Substitutions in an antibody Fv against a NIPSNAP protein

Target, a NIPSNAP protein from Pseudomonadota: MSNSLWIHYARPRPHWYRLSETERREKQARWDQLAKQAIQAGAARIGVYHIRGQHDFQTVELWHFPDAEAAFAHWANLTAAAYNEWFAFSNNIGLPLENSAYEHAGS

Starting Fv, numbered sequentially along each chain: VH: EVKLDETGGGLVQPGRPMKLSCVASGFTFSDYIMNWVRQSPEKGLEWVAQIYRELNGYETYYSDSVKGRFTISRDDSKSSVYLQMNNLRVEDMGIYYCTGKKGAFDYWGQGTSVTVSS VL: DVVMTQTPLSLPVSLGDQASISCRSSQSLSGPLGPYLFRWYLQKPGQSPKVLIYKVSDRYSGVPDRFSGSGSGTDFTLKISRVEAEDLGVYFCSQSFVSTWTFGGGTKLEIK

Computed backbone of the complex, before any changes:
Amino acid sequence: MSNSLWIHYARPRPHWYRLSETERREKQARWDQLAKQAIQAGAARIGVYHIRGQHDFQTVELWHFPDAEAAFAHWANLTAAAYNEWFAFSNNIGLPLENSAYEHAGS
Amino acid sequence: EVKLDETGGGLVQPGRPMKLSCVASGFTFSDYIMNWVRQSPEKGLEWVAQIYRELNGYETYYSDSVKGRFTISRDDSKSSVYLQMNNLRVEDMGIYYCTGKKGAFDYWGQGTSVTVSS
Amino acid sequence: DVVMTQTPLSLPVSLGDQASISCRSSQSLSGPLGPYLFRWYLQKPGQSPKVLIYKVSDRYSGVPDRFSGSGSGTDFTLKISRVEAEDLGVYFCSQSFVSTWTFGGGTKLEIK
């Protein structure tokens, strides 16, 4: 079974900081529940990091998913829970390379 | 090769404690969510407890039938997961399996037998 | 509170027969990650359960293609196109949820 890589870059939008602590905790709890659901479905969160060397995002999360479909499903769940209203983000989905394609590196 | 080896079962009187251990090998233990699942002729397979990875703060969950009496824990340096069972009841008897999950990977041990009898 | 109901409880067959096992959940698998939460297991006599099918229909490594899984929502089916002796044992379905994991009562596949 191959794993797909999910790279999730994020930065809070300015209006995130205007919420009360209680409001932030409630929204984060919903997204944490979605993260746990993804893990139950076969995802693995490798780590969460502060980013250095660029300006666009504050954090990056690295995940493995059982396949690309599962990664897209988690992305859709976050969007349905209004994550994009409060966080600017960018996602990349990495797919495994075959060894012979990797060895040739030309295409 | 993957191996999960449960130990610590046996005969225990109602109301007494017992501790189960499970030692893993053949995979990166710290990447796996670990569970205890028990089996009896009357109730079949019944999930007991779950413990998440270090990255998830080792968060734990319990079935309602054992909450407050059982404690799951893990020691990643020993590739081990534990189940401390307090105040055992007759309905707790059965075969206890240690299981590990990571994505599609789903490993089960051979089980250890727990008999609760006065 | 999720209940998984398997039918039949016992399924006597002759070698070479087709077999069909049903699993019904009291709570629907909803959302795009739902199928990833459903699995079938086979427990042979004297052994622990081993995963047979994950993601509703995906065969685990080493599982012959005579096994097929299907279903959605609350209704799931496992079929064996031609039963062989090594297929005998007890089949369980399961659903994983945040903070809980639920199994069906089992279906014993046996020679009549």

All structures and binding outcomes were computed, and none was measured.

1. The first candidate carried VH p.Glu54Asp and VH p.Phe105Tyr. Neither original residue had steady contact with the target. For this binder, the pair was predicted to help binding, and it was kept. Asp54 remained free, Tyr105 grazed target Met1, and the backbone of VL Phe97 gained a hydrogen bond to target Gln40. These small changes did not reveal which substitution mattered.

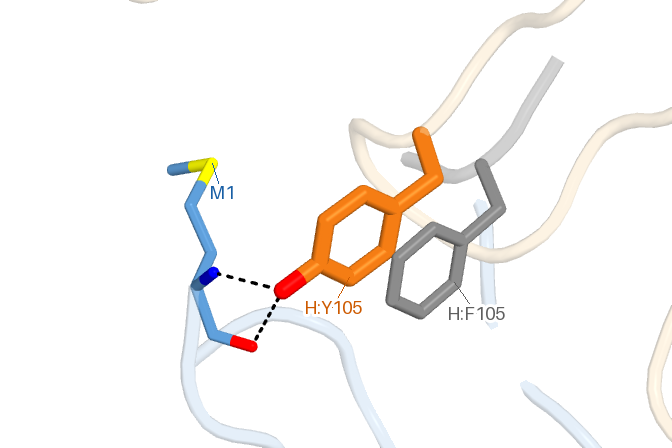
VH p.Phe105Tyr beside target Met1, with the old side chain gray, the new one orange and the target blue. These views use one predicted model apiece and draw its polar contacts as dashes; some don't hold up in repeat predictions, and the text doesn't count them.

2. VH p.Leu55Pro came with VL p.Tyr36Gly and VL p.Lys55Glu. Leu55 had rested on target Ile46, and Lys55 had formed salt bridges with target Asp67 and Glu69. Tyr36 had covered target Ala41, Pro66, Asp67 and Ala70, hydrogen bonding to Asp67 and the Ala70 backbone. Predicted binding fell far below that of the best design so far, and the set was discarded. No reliable pose emerged. Removing a ring and facing two carboxylates with a third were both plausible causes.

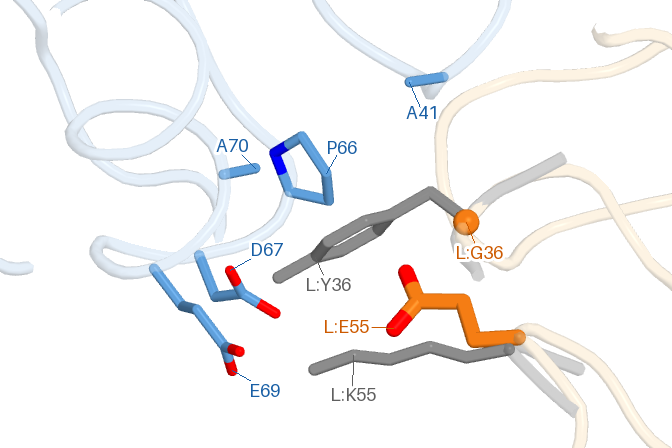
VL p.Tyr36Gly and p.Lys55Glu, laid onto the earlier pose, near target Pro66, Asp67 and Glu69.

3. VH p.Tyr58Thr changed a residue without steady contacts, while VL p.Val98Asn replaced one lying against target Lys36 and Gln37. The pair was modelled as favorable for binding and was carried forward. Thr58 found no partner, and Asn98 only brushed target Gln33 and Gln37. Elsewhere, two hydrogen bonds to target Gln40 disappeared, but VH Asp54 formed a salt bridge with target Arg45, VH Leu55 reached target Gly47, and VL Phe97 settled on target Gln37. The benefit may therefore have been indirect.

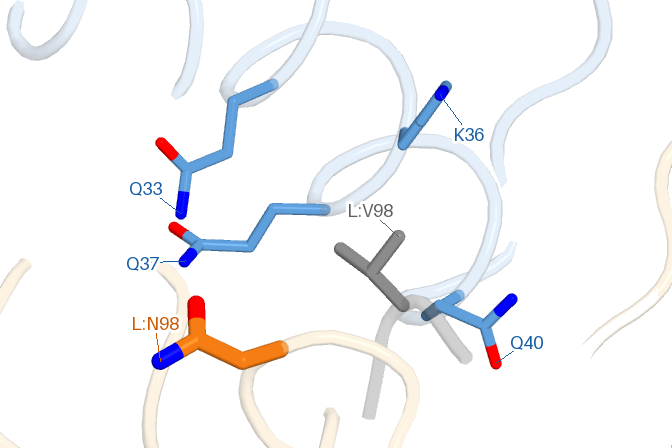
VL p.Val98Asn with target Gln33, Lys36, Gln37 and Gln40.

4. VL p.Tyr36Gln and VL p.Leu37Arg altered the ring beside target Pro66 and the leucine on target Gln40 and Ala41. They were expected to lower affinity greatly and were dropped. The complex could not be modelled with confidence. Flexible polar side chains probably made poor covers for a patch rich in alanine and proline.

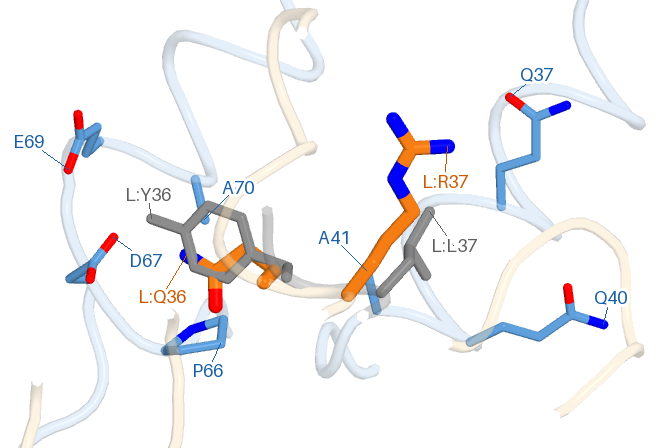
VL p.Tyr36Gln and p.Leu37Arg with target Gln40, Ala41, Pro66 and Asp67.

5. This candidate combined VH p.Leu55Ile, VL p.Pro35Asn and VL p.Asp58Glu. Only Leu55 had touched the target, at Arg45, Gly47 and Val48. By prediction, the set probably impaired binding, and it was not kept. Ile55 still lay along that strand, on target Arg45, Ile46 and Gly47, while VL Ser99 lost its packing against target Gln40. Losing proline may have loosened the first VL binding loop, although the contacts established no cause.

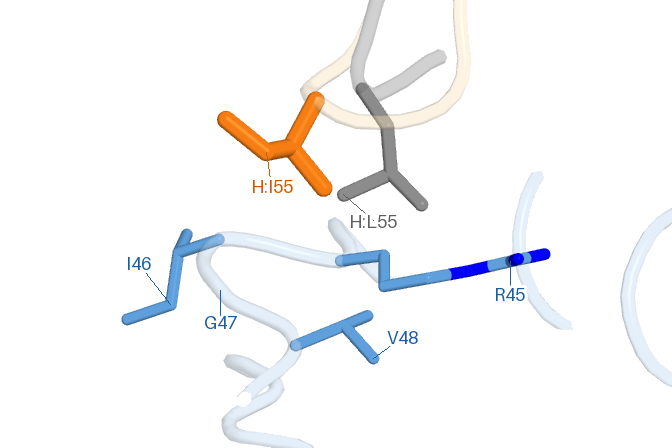
VH p.Leu55Ile with target Arg45 through Val48.

6. VH p.Tyr52Met and VL p.Phe97Leu replaced rings resting on target Ile39 and Gln37, respectively. For this binder, they were predicted to hinder binding and were set aside. Met52 still reached target Ile39, but Leu97 had no steady contact, and VL Ser99 no longer packed against target Gln40. The smaller leucine may have covered the target helix less well than phenylalanine.

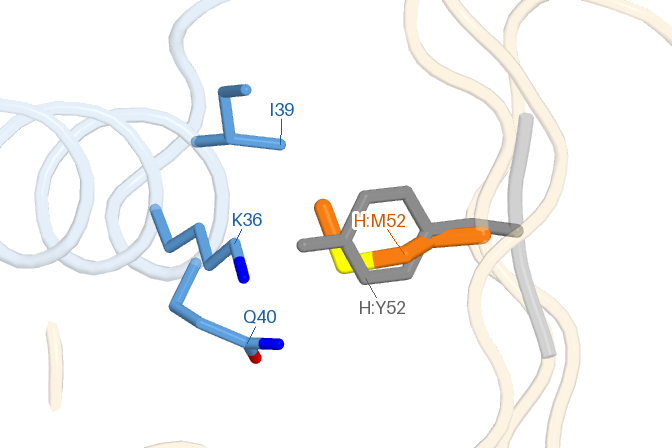
VH p.Tyr52Met with target Lys36, Ile39 and Gln40.

7. VH p.Ile33Leu, at a contact with target Ile39, accompanied VL p.Tyr36Phe and VL p.Leu37Tyr, both at contacts with target Ala41. Computed binding went down, and none was retained. Leu33 shifted to target Gln40, and Tyr37 added a hydrogen bond to the target Gln37 backbone. Phe36 preserved the ring packing but, lacking a hydroxyl, lost both hydrogen bonds. That loss may have contributed, though it was not isolated.

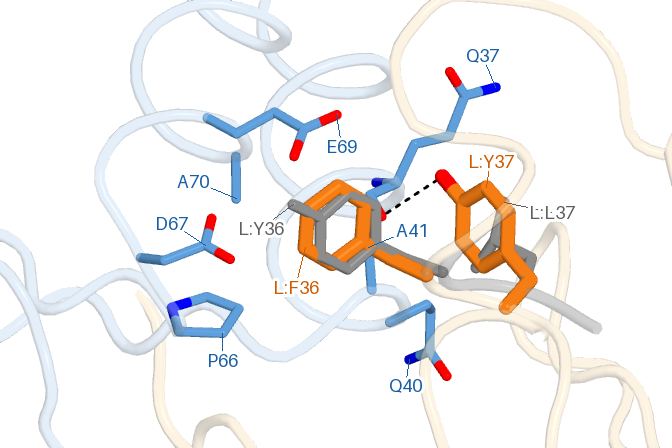
VL p.Tyr36Phe and p.Leu37Tyr with target Gln37, Ala41, Asp67 and Ala70.

8. VH p.Ile33Leu was next joined by VH p.Leu55Arg and VL p.Tyr36Asn. On the target, the old residues had touched Ile39, the Arg45 strand and the Pro66 patch, respectively. The combination was modelled as strongly unfavorable for binding and was rejected. Leu33 again moved to target Gln40, Arg55 lay on target Tyr49, and Asn36 held only target Ala41. Lost ring packing and repulsion between Arg55 and target Arg45 were plausible explanations.

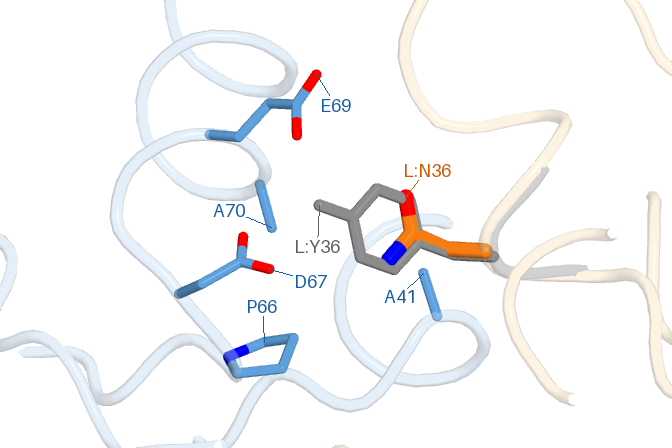
VL p.Tyr36Asn with target Ala41, Pro66, Asp67 and Ala70.

9. VH p.Tyr52Asp, VH p.Leu55Met and VL p.Phe97Asn changed the partners of target Ile39, the Arg45 strand and Gln37. They were expected to lower affinity sharply and were discarded. Each new side chain only skimmed its site, and the salt bridge from VH Asp54 to target Arg45 was lost. Exchanging two broad rings for short polar groups probably removed too much packing surface.

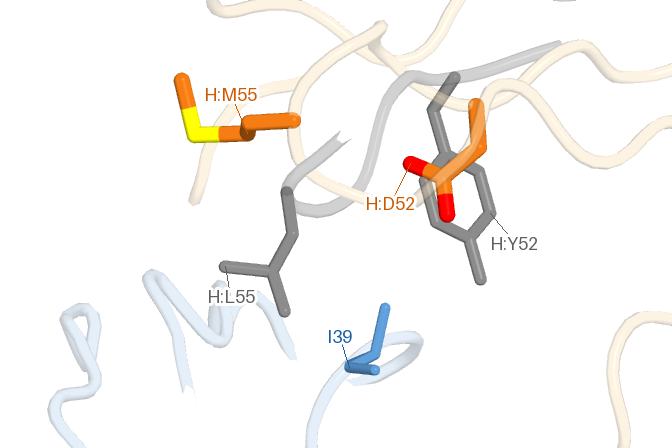
VH p.Leu55Met and p.Tyr52Asp with target Ile39, the old binder laid onto the new pose.

10. VH p.Tyr32Phe, VH p.Gly57Thr and VH p.Lys102Arg all affected residues without steady target contacts. In the model they probably improved binding, and this candidate became the best design so far. Only Arg102 reached the target, lightly, at Asn3 and His64, while VH Asp54 gained packing against target Ile39. A subtle adjustment of the loops was possible, but the contacts explained little.

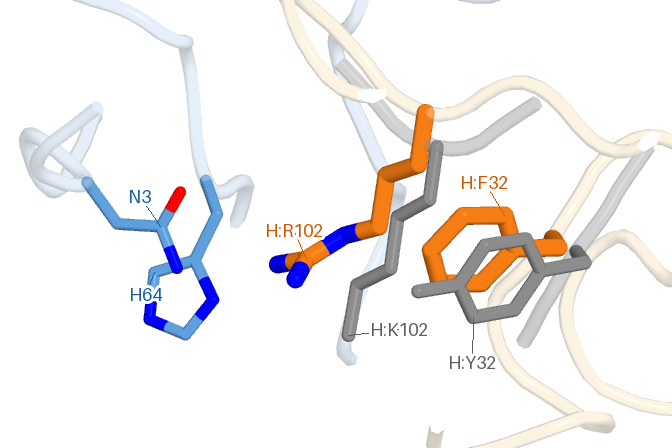
VH p.Lys102Arg and p.Tyr32Phe with target Asn3 and His64.

11. VH p.Tyr105Val removed a ring that by then rested on target Met1, and VL p.Ser99Ala changed a marginal contact with target Gln40. For this binder, the pair was predicted to be binding-neutral and was not adopted. Val105 lost contact with the target, whereas Ala99 packed against Gln40. Either the effects offset each other or both were small.

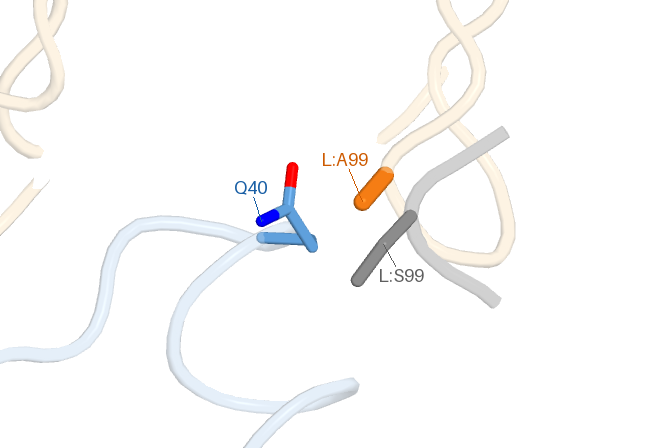
VL p.Ser99Ala with target Gln40.

12. VH p.Leu55Ile was paired with VH p.Tyr105Val. Leu55 had lain along target Arg45, Ile46 and Gly47, and Tyr105 on target Met1. Predicted binding stayed about level, so neither was kept. Ile55 covered target Arg45, Gly47 and Val48, and Val105 had no steady partner. The ring's contact with Met1 appeared dispensable.

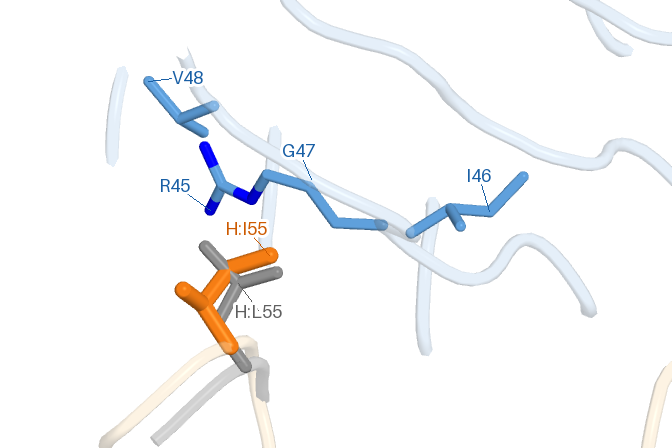
VH p.Leu55Ile beside target Arg45, Ile46, Gly47 and Val48.

13. VH p.Leu55Ile, at the same strand contact, then came with VL p.Gly31Ser, where glycine had made no steady contact. The pair was modelled as neutral for binding and was left out. Ile55 held target Arg45 and Gly47, Ser31 stayed free, and VL Asn98 gained a hydrogen bond to target Gln37 as VL Leu33 lost its packing there. The strand seemed to accept either leucine or its similarly hydrophobic isomer.

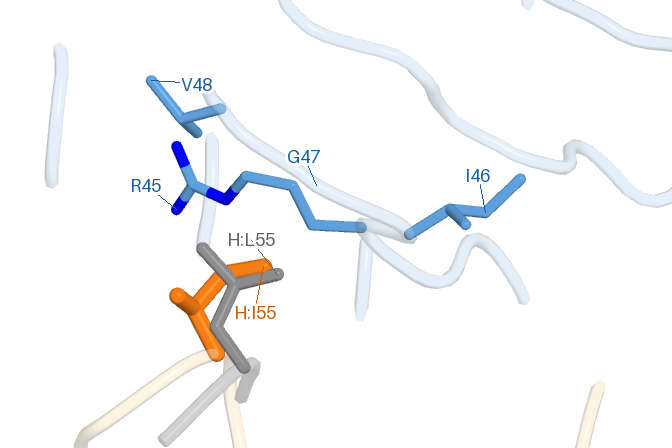
VH p.Leu55Ile near target Arg45 through Val48.

14. VL p.Leu37Pro changed the residue on target Gln40 and Ala41, and VL p.Tyr60Val changed one without steady contacts. They were expected to lower affinity severely and were dropped. No dependable pose was obtained. Proline restricts the backbone and lacks an amide hydrogen, so it may have distorted the loop carrying VL Tyr36, although an effect of Val60 could not be excluded.

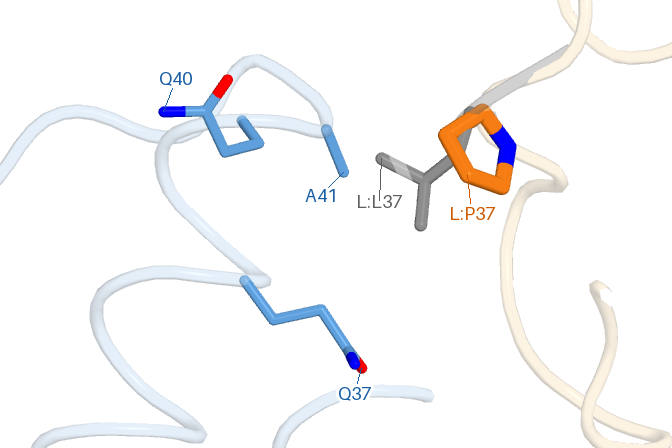
VL p.Leu37Pro, laid onto the earlier pose, with target Gln37, Gln40 and Ala41.

15. VH p.Arg102Asn and VH p.Tyr105Ala shortened an arginine that had grazed target Asn3 and His64 and the tyrosine on target Met1. By prediction, they probably made no difference to binding, and the best design so far stood. Neither new residue kept a steady contact, suggesting that these links around the target's amino terminus contributed little.

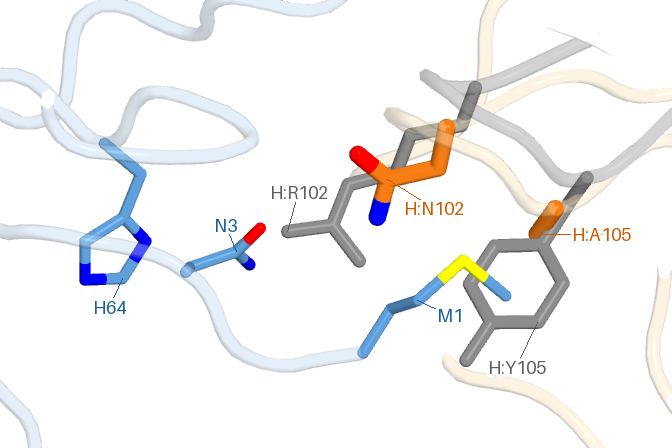
VH p.Arg102Asn and p.Tyr105Ala with target Met1, Asn3 and His64.

16. VH p.Leu55Asn and VL p.Tyr36Trp replaced the leucine on the target's Arg45 strand and the hydrogen-bonded ring on its Pro66 patch. For this binder, the pair was predicted to leave binding about unchanged and was not adopted. Trp36 packed against target Ala41 and Pro66 without the former hydrogen bonds. Asn55 lay on target Gly47 and Val48, hydrogen bonding to the Val48 backbone and, through its own backbone, to that of Arg45. Gains on the strand may have balanced losses at the ring.

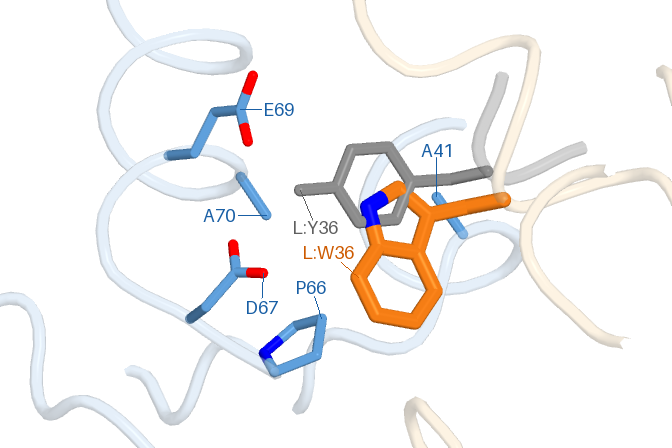
VL p.Tyr36Trp with target Ala41, Pro66, Asp67 and Ala70.

Candidate 10 was the best overall, with far better predicted binding than the start and an interface modelled with moderate confidence. It carried VH p.Tyr32Phe, p.Glu54Asp, p.Gly57Thr, p.Tyr58Thr, p.Lys102Arg and p.Phe105Tyr, together with VL p.Val98Asn.

Final design: VH: EVKLDETGGGLVQPGRPMKLSCVASGFTFSDFIMNWVRQSPEKGLEWVAQIYRDLNTTETYYSDSVKGRFTISRDDSKSSVYLQMNNLRVEDMGIYYCTGKRGAYDYWGQGTSVTVSS VL: DVVMTQTPLSLPVSLGDQASISCRSSQSLSGPLGPYLFRWYLQKPGQSPKVLIYKVSDRYSGVPDRFSGSGSGTDFTLKISRVEAEDLGVYFCSQSFNSTWTFGGGTKLEIK

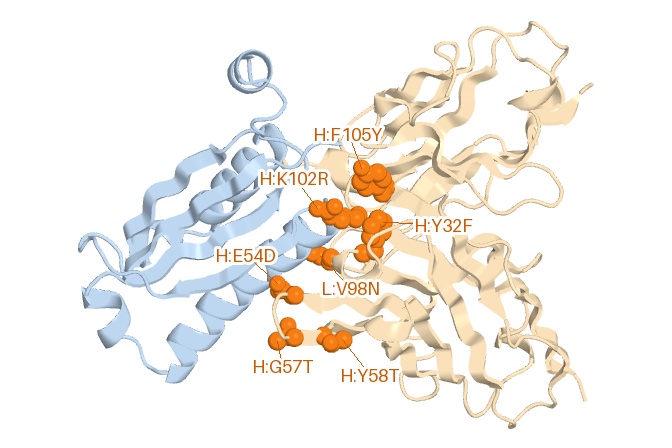
The final complex, with the target pale blue, the binder pale orange and side chains differing from the start as orange spheres.

The predictions favored an aromatic ring at VL position 36 against target Ala41, Pro66 and Ala70, with tyrosine also hydrogen bonding to target Asp67. Beside it, the favored designs kept VL Leu33 and Leu37 on the target helices and a positive VL Lys55 opposite target Asp67 and Glu69. They also retained VH Ile33 and Tyr52 on target Ile39, VL Phe97 on target Gln37, and VH Asp54 paired with target Arg45. Leucine suited VH position 55 along the target strand, although isoleucine and asparagine appeared in neutral candidates. VH positions 102 and 105 tolerated smaller residues.

The predictions disfavored candidates with glycine or a polar amide at VL position 36, proline or arginine at VL position 37, a reversed charge at VL position 55, or loss of the rings at VH position 52 and VL position 97. Because substitutions always came in groups, these preferences remained inferences. The predicted gains came from changes around the rim of the interface that left its central side chains in place.